# A nanobody at the active-site cysteine of NrdH-redoxin

The most distinctive residue of this site is a cysteine, the first in the Cys-x-x-Cys motif with which NrdH-redoxin, a small redox protein, exchanges disulfides. The target here came from Bacillales, and the binder was a nanobody. All structures and binding effects were computed rather than measured.

Target sequence: MKPSVKIYTISTCSDCHQAKRYFKEHQIDFIEYNCEDNPEYAEEVLRLTGMQTVPTIVIDDQVFVGFADNFKEITALLG

Starting nanobody: QVQLVESGGGLVQAGDSLRVSCAGSGFISSFDYIGWFRQAPGKEREFVASINRGGITFYADSVRGRFTISRDNAESMMYLQMNSLKPEDTAVYYCAAWDLIPSPSGTVTFTFYWGQGTQVTVSS

A model of the two together, with the target as the first chain:
């Protein structure tokens, strides 16, 4: 079963690029919400996490702040 | 507390020009990005224009060539000059300012500050 993956990003975020590269290389479908495109995405990050930090990655019902910082758990869920 | 106050909205005819202004409490020039968003009735808020700390401007395709963003760092003001206005430009226009704070792991923390909006109505 494929998990639902959402990622909140900005264009200059290197950890965001690493996360997206990983998803693409492992054929993981995801929905990207670029916070520069719509301020409501940044407000959703605040509601989800209590902070406005990207990447914020939502896998099914789990929320992660940072890709590299959570690499082991994220890849275990997606693997 | 940072506050952003828009002014200059109003009712105009299609083809007219209008300049909206944003005044910031504190130092608006200290933000990485300042910009304009808009929200039409029944639609999501959408990006219009931004200008970064280095003076690089970005525009939504729907306004490119018609709108010009500028800022006056000495006066803590930002402007959006809107030319050749269309009924489709009718919306509440929001001023925004935000910073980007990178971490060693490559995450970025940002803080958005929003104005309360100014109504722009373009009649045909």
């Amino acid at each position: 079963m494929k998990p639902s993956v959402k990622i909140y990003t900005i264009s200059t975020c290197s950890d965001c690029h690493q996360a997206k590269r990983y998803f693409k290389e492992h054929q993981i479908d995801f929905i990207e919400y670029n916070c520069e495109d719509n301020p409501e995405y940044a407000e959703e990050v605040l509601r989800l996490t209590g902070m406005q930090t990207v990447p914020t990655i939502v896998i099914d019902d789990q929320v992660f702040v940072g890709f590299a910082d959570n690499f082991k758990e994220i890849t275990a869920l997606l693997g | 507390q940072v506050q952003l106050v828009e002014s200059g909205g109003g009712l105009v005819q299609a083809g007219d020009s209008l300049r909206v202004s944003c005044a910031g409490s504190g130092f608006i020039s200290s933000f990485d990005y300042i910009g304009w968003f808009r929200q039409a009735p029944g639609k999501e808020r959408e990006f219009v224009a931004s200008i970064n700390r280095g003076g690089i401007t970005f525009y939504a395709d729907s306004v490119r060539g018609r709108f010009t963003i500028s800022r006056d760092n000495a006066e803590s003001m930002m402007y959006l000059q809107m030319n050749s206005l269309k009924p489709e430009d009718t919306a509440v226009y929001y001023c925004a300012a935000w910073d980007l704070i990178p971490s060693p792991s490559g995450t970025v923390t940002f803080t958005f500050y929003w104005g309360q909006g100014t109504q722009v109505t373009v009649s045909s």

Residues are numbered sequentially along each chain, with no antibody scheme. In the starting model, the nanobody's CDR3 ran past that cysteine, Cys13, forming backbone hydrogen bonds from its Gly106, Val108 and Phe110 to the target's Asp15, Val54 and Gln52, respectively. Framework residues Phe37 and Arg45 met the target's Pro39 and Glu40. Each mutant was compared with the parent sequence, the leading design at that point, and its swaps were kept only if it was predicted to bind better.

## The CDR3 strand

As for leucine in place of Ile28 with serine in place of Thr107, the binder ended up with better predicted binding. Position 28, in CDR1, had no lasting contact with the target in either form. Thr107 had rested against the target's Asp15 and Pro55, whereas the smaller serine only grazed these and their neighbours. New hydrogen bonds joined the backbones of the binder's Phe47 and Gly106 to the target's Glu40 and Ser14, respectively. Neither swap could be credited alone, and both entered the parent sequence.

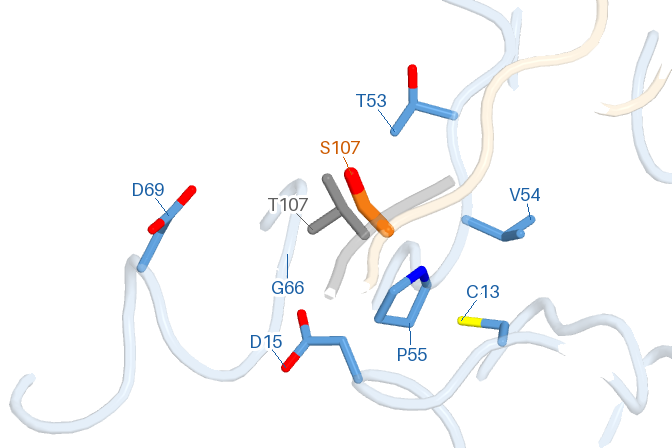
Serine in place of Thr107 near the target's Asp15, Thr53 and Pro55, with the old side chain gray, the new one orange and target residues blue. Here and below, any dashes link polar atoms that lie close in one sampled model; only those that persist from model to model count as bonds in the text.

Bearing serine in place of Gly106 and valine in place of Thr109, the binder was predicted to bind far less strongly. No reliable complex emerged. Gly106 had bonded to the backbone of the target's Ser14 and Asp15, an approach that a side chain might obstruct. Valine resembles threonine in shape but lacks the hydroxyl, the likely source of Thr109's hydrogen bond to the target's Thr53. Either change could have been responsible.

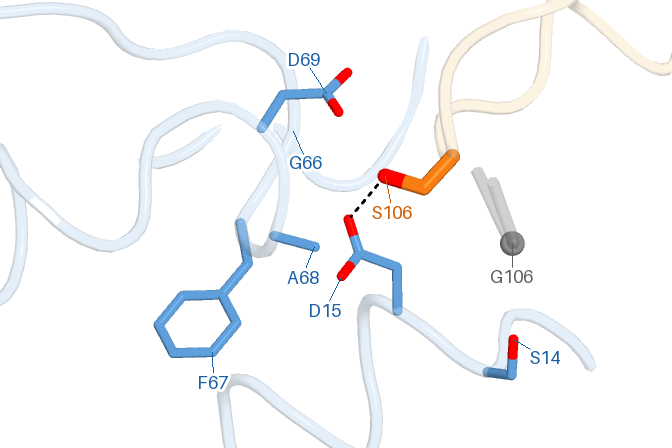
Serine in place of Gly106, beside the target's Ser14, Asp15 and Asp69.

## Position 110 and the CDR2 side

Engagement of the target by the mutant with asparagine in place of Ser50 and glycine in place of Phe110 was predicted to wane sharply. The model could not place it with confidence. Ser50, in CDR2, had made no regular contact, but the Phe110 ring had lain among the target's Ile10, Cys35, Ala42 and Gln52. Glycine would leave that largely nonpolar patch uncovered, the likelier cause, although the asparagine was not tested alone.

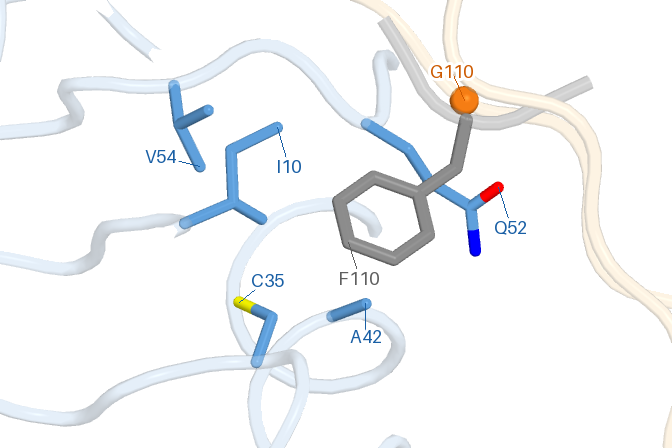
Glycine in place of Phe110, with the target's Ile10, Cys35, Ala42 and Gln52.

For predicted binding, aspartate in place of Ser50 with methionine in place of Phe112 was very harmful. The binding arrangement became uncertain. Phe112, in CDR3, had leaned on the target's Gln52, and flexible methionine may have been a poor substitute for its flat ring. Aspartate also added negative charge to a binder facing an acidic site, so the blame could not be assigned.

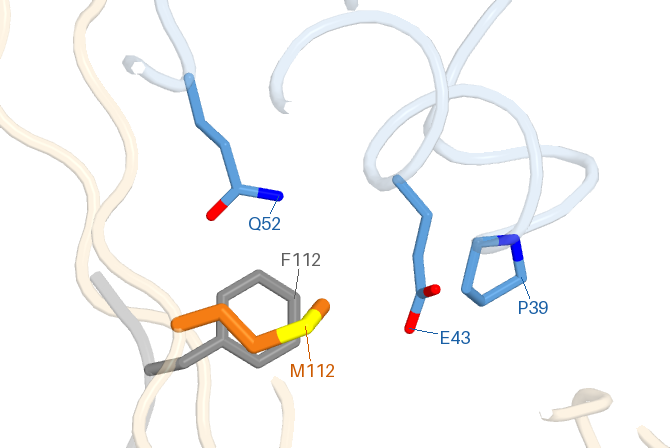
Methionine in place of Phe112, near the target's Pro39, Glu43 and Gln52.

Leucine in place of Phe58 and alanine in place of Gly106, applied together, yielded a far looser binder in the prediction. Again no dependable complex was found. Phe58, in CDR2, had covered the target's Asp37 and Asn38. Alanine adds only a methyl group, but even that may have crowded the backbone contact with the target's Ser14 and Asp15, or disfavored a bend that glycine allows.

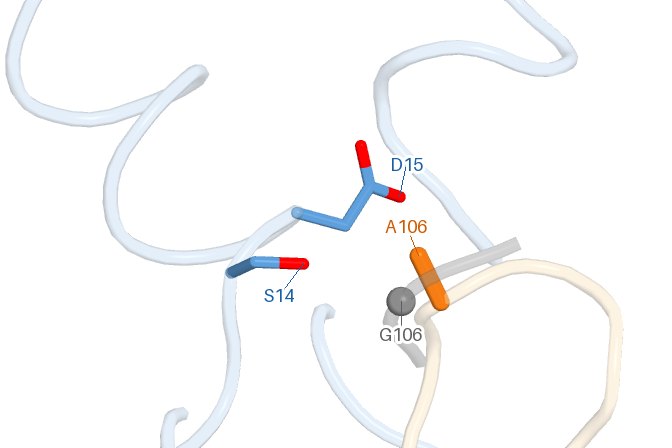
Alanine in place of Gly106, next to the target's Ser14 and Asp15.

As for glutamine in place of Phe110, the binder ended up with far worse predicted binding. This single swap was enough to leave the model without a trustworthy placement. Glutamine has reasonable length, but its amide needs hydrogen-bond partners, which the side chains of the target's Ile10, Cys35 and Ala42 would hardly supply. The patch appeared to need a hydrophobic occupant.

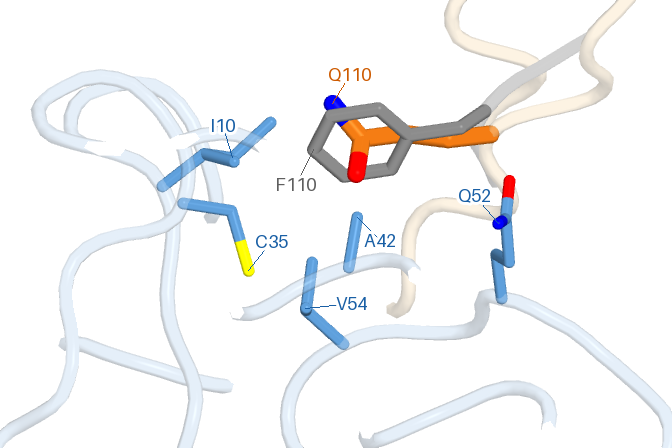
Glutamine in place of Phe110, facing the target's Ile10, Cys35, Ala42 and Val54.

## CDR1 and the middle of CDR3

Bearing arginine in place of both Tyr33 and Ser105, the binder was predicted to bind less strongly. Position 33, in CDR1, only brushed the target's Glu36 before and after. Ser105 had skimmed the target's Asp15 and Asp69, while Arg105 formed a salt bridge with Asp69, lay against Ala68 and bonded to its backbone. The binder's Phe112 also reached the target's Ala42, but its Arg45 lost the salt bridge that the parent made with Glu43. An attractive new charge pair did not guarantee a better interface overall.

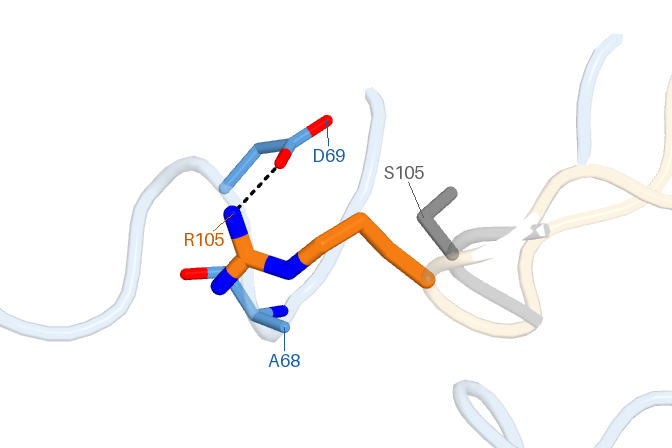
Arginine in place of Ser105, with the target's Ala68 and Asp69.

Engagement by the mutant with threonine in place of Ser107 was predicted to intensify. This reversal turned serine's glancing contacts into firm ones with the target's Asp15, Thr53 and Pro55, probably because the extra methyl group filled space. Threonine rejoined the parent sequence, which now differed from the start only by Leu28. That pointed to the leucine as the source of the earlier gain, though no contact of its own explained why.

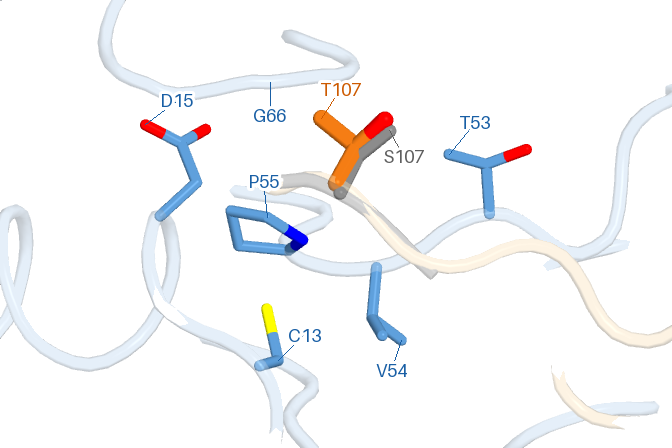
Threonine in place of Ser107, near the target's Asp15, Thr53 and Pro55.

For predicted binding, asparagine in place of Gly106 with serine in place of Val108 was severely harmful. The mutant had no credible position on the target. Val108 had nestled against the target's Ile10 and Cys13 while its backbone paired with Val54. Serine offers less nonpolar surface and favors an extended strand less than valine does, and asparagine may have crowded the approach to the target's Asp15.

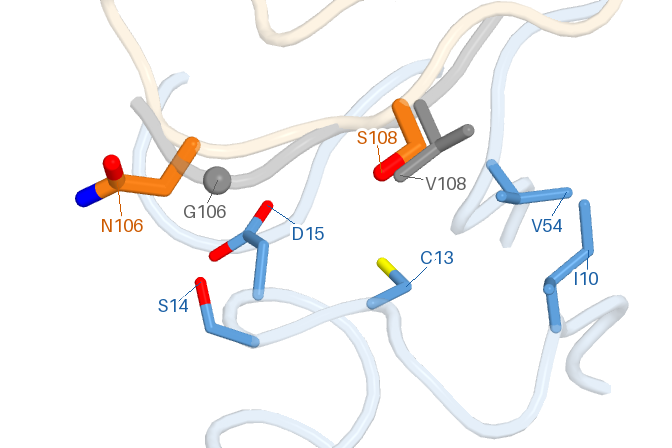
Serine in place of Val108 and asparagine in place of Gly106, with the target's Ile10, Cys13, Asp15 and Val54.

Glycine in place of Tyr33 and tyrosine in place of Phe112, applied together, yielded a looser predicted binder. Tyr112 kept the ring contact with the target's Gln52, while Gly33 gave up the faint touch on Glu36. In the framework, Glu44 stopped resting on the target's Arg47, and Phe47 lost its backbone bond to Glu40. These distant losses suggested a small shift of the whole nanobody.

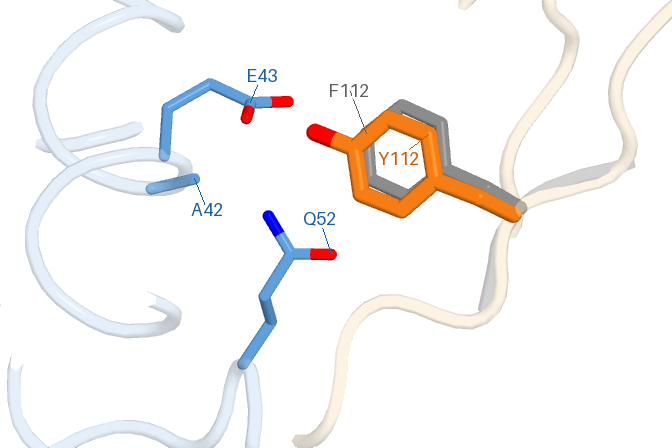
Tyrosine in place of Phe112, near the target's Ala42, Glu43 and Gln52.

As for threonine in place of Ser103 with serine in place of Thr107, the binder ended up with worse predicted binding. Position 103, in CDR3, stayed clear of the target. Ser107 again loosened the contacts with the target's Asp15, Thr53 and Pro55, although the binder's Phe110 gained one with Val54. The result agreed with the single-swap preference for threonine at 107.

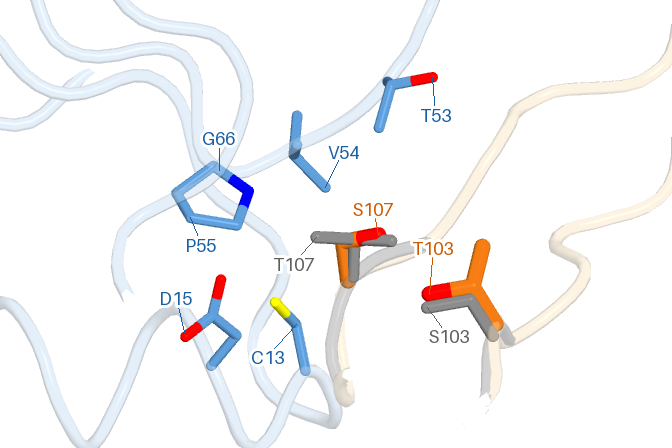
Threonine in place of Ser103 and serine in place of Thr107, with the target's Asp15, Thr53 and Pro55.

## The nonpolar patch and its surroundings

Bearing leucine in place of Phe110, the binder was predicted to bind with about unchanged strength. Leucine gave up the contacts with the target's Cys35 and Ala42, but it still covered Ile10, lay against Gln52 and kept the backbone bond to that glutamine. A sizeable hydrophobic side chain therefore seemed sufficient, aromatic or not. The parent sequence retained phenylalanine.

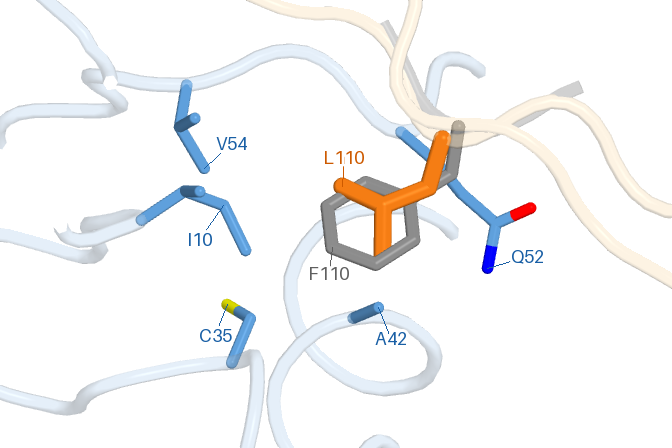
Leucine in place of Phe110, among the target's Ile10, Cys35, Ala42 and Gln52.

Engagement by the mutant with histidine in place of Phe58 and arginine in place of Thr107 was predicted to fall steeply. No convincing complex was obtained. Arginine might seem a natural partner for the target's Asp15, but the space that threonine occupied beside Thr53 and Pro55 may have been too tight for it. The more polar histidine could also have disturbed the contact of Phe58 with the target's Asp37.

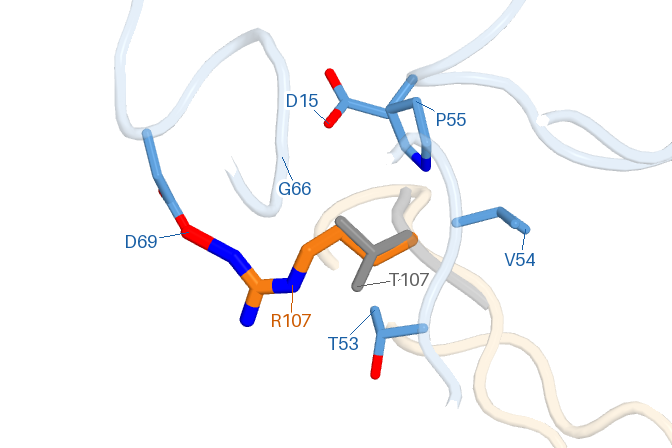
Arginine in place of Thr107, with the target's Asp15, Thr53, Pro55 and Asp69.

For predicted binding, threonine in place of Tyr33 was very harmful. The loss of a marginal contact with the target's Glu36 hardly explained so large an effect. Elsewhere, the binder's Glu44 and Arg45 lost their salt bridges to the target's Arg47 and Glu43, even as its Ser105 gained a bond to Asp69 and its Phe110 reached Val54. Since all three replacements of Tyr33 came with lost framework contacts, the tyrosine may have helped set how the nanobody sat.

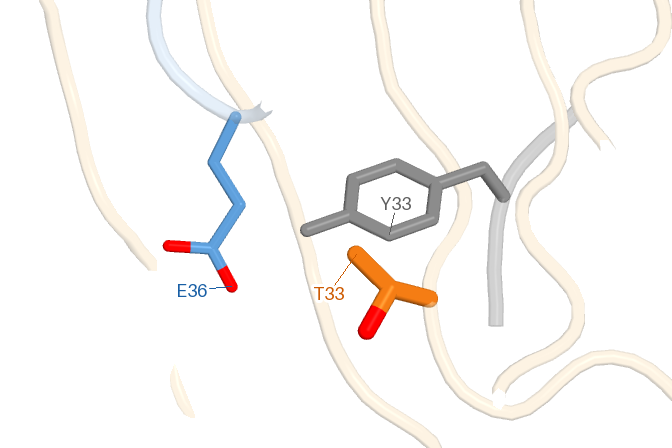
Threonine in place of Tyr33, near the target's Glu36.

## Along CDR3, from position 103 to 111

Isoleucine in place of Thr107 and asparagine in place of Thr109, applied together, yielded a looser binder in the prediction. Ile107 still met the target's Asp15, Thr53 and Pro55, Asn109 still bonded to Thr53, and Phe110 gained a contact with the target's Val54. The contacts thus offered no clear explanation, and keeping the same partners did not ensure an equally good fit.

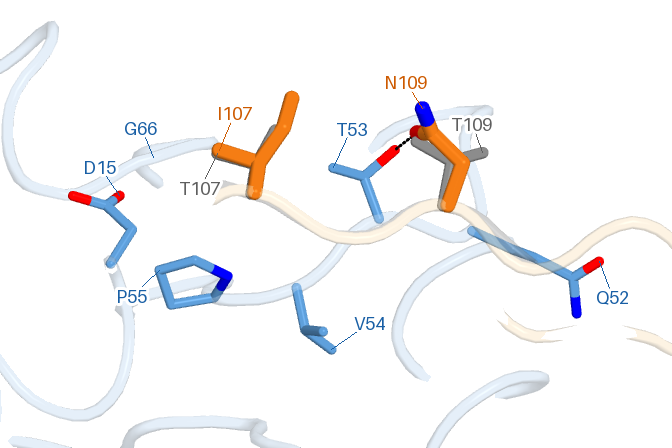
Isoleucine in place of Thr107 and asparagine in place of Thr109, with the target's Asp15, Thr53 and Pro55.

As for leucine in place of Thr107 with methionine in place of Val108, the binder ended up with much worse predicted binding. Met108 preserved valine's contacts with the target's Ile10, Cys13 and Val54. However, Leu107 lost touch with the target's Pro55, and the binder's Phe47 lost its bond to Glu40. Both swaps replaced compact, beta-branched residues with longer ones, which may have unsettled the strand.

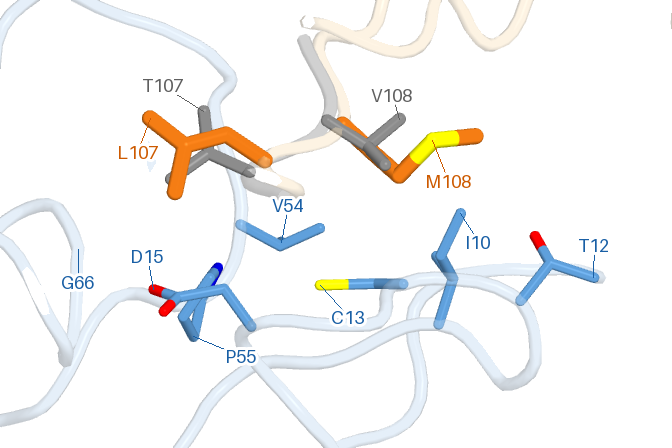
Methionine in place of Val108 and leucine in place of Thr107, near the target's Ile10, Cys13, Asp15 and Pro55.

Bearing serine in place of Phe110, the binder was predicted to bind far less strongly. It could not be positioned reliably. Small, polar serine could not cover the target's Ile10, Cys35 and Ala42 as the ring had. Together with glycine, glutamine and leucine, it supported a need for both bulk and hydrophobicity here.

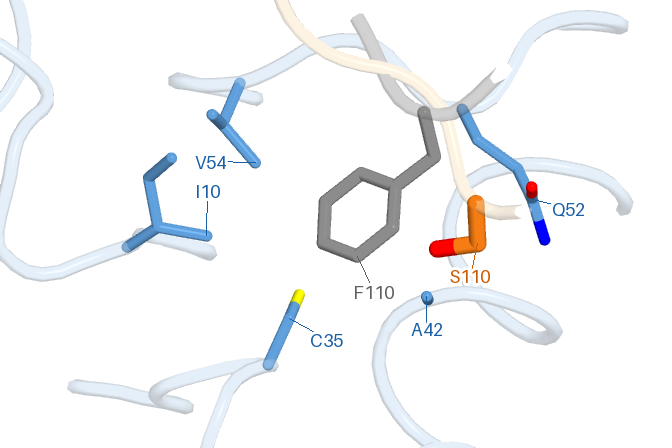
Serine in place of Phe110, facing the target's Ile10, Cys35 and Ala42.

Engagement by the mutant with phenylalanine in place of Gly106 and serine in place of Thr109 was predicted to drop drastically. The model settled on no dependable arrangement. Serine kept a hydroxyl that could in principle bond to the target's Thr53, so suspicion fell mainly on the large ring where glycine had approached Asp15. Every replacement of Gly106 had fared this way, though always alongside a second swap.

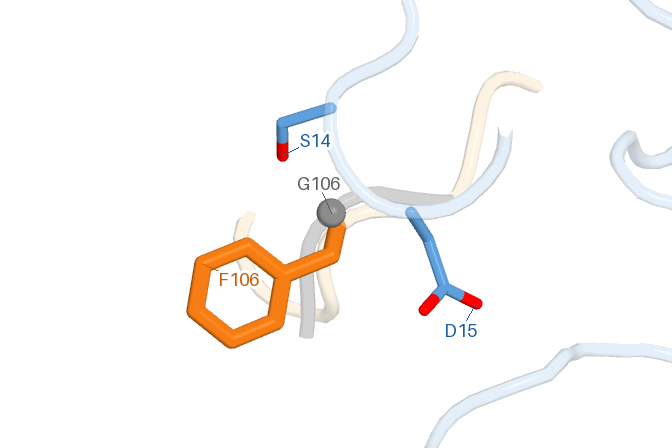
Phenylalanine in place of Gly106, beside the target's Ser14 and Asp15.

For predicted binding, glycine in place of Ser103 with lysine in place of Thr111 was beneficial. Neither CDR3 position made a persistent contact with the target, before or after. The binder's Ser105 gained a hydrogen bond to the target's Asp69, while its Thr107 lost contact with Pro55. Glycine may have let the loop relax, and lysine may have complemented the acidic target from a distance, but neither effect was isolated. Both swaps were kept.

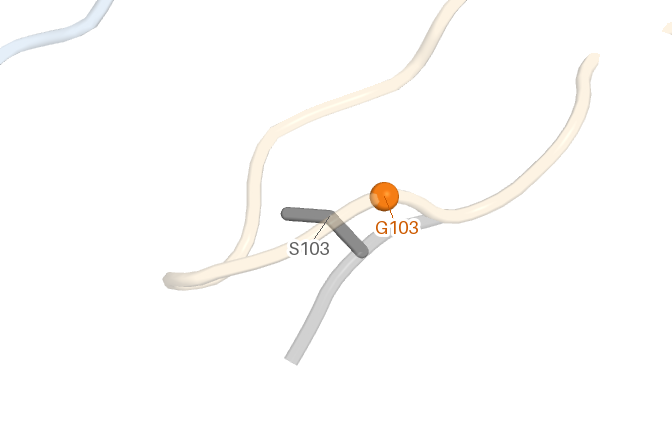
Glycine in place of Ser103, with no target residue close enough to be drawn.

## The whole interface

That mutant was the best design overall, carrying Leu28, Gly103 and Lys111. It was predicted to bind far better than the start, with moderate confidence in the modelled interface. None of its three changed residues held a direct contact with the target.

Final nanobody: QVQLVESGGGLVQAGDSLRVSCAGSGFLSSFDYIGWFRQAPGKEREFVASINRGGITFYADSVRGRFTISRDNAESMMYLQMNSLKPEDTAVYYCAAWDLIPGPSGTVTFKFYWGQGTQVTVSS

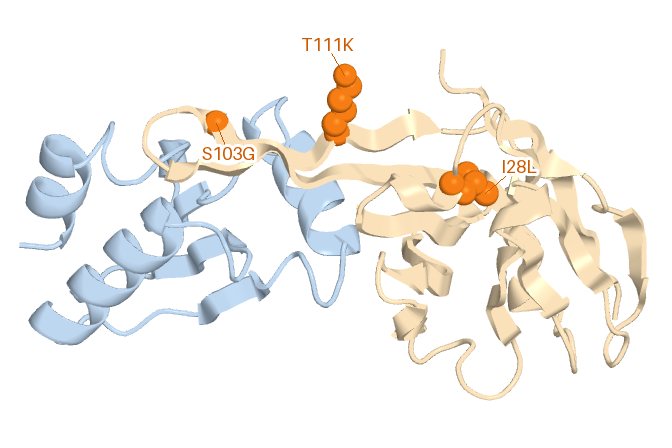
The final complex, with the target pale blue, the binder pale orange and the side chains that differ from the start as orange spheres.

The predictions favored a CDR3 strand whose backbone bonded to the target's Ser14, Asp15, Val54 and Gln52. The clearest side-chain need was a large hydrophobic residue at binder position 110, phenylalanine or leucine, over the target's Ile10. Threonine was preferred at 107, beside the target's Asp15 and Thr53. Paired swaps suggested, less firmly, keeping glycine at 106, valine at 108 against the target's Ile10 and Cys13, and threonine at 109 for its bond to Thr53.

Around this core, the predictions favored retaining the binder's Tyr33 and, more tentatively, Ser50, Phe58 and Phe112. The better models also kept framework Phe37 and Phe47 against the target's Pro39, and salt bridges from framework Glu44 and Arg45 to the target's Arg47 and Glu43. The changes to avoid were small or polar residues at 110, any side chain at 106, longer residues at 107 and 108, and local gains that came at the cost of those framework contacts.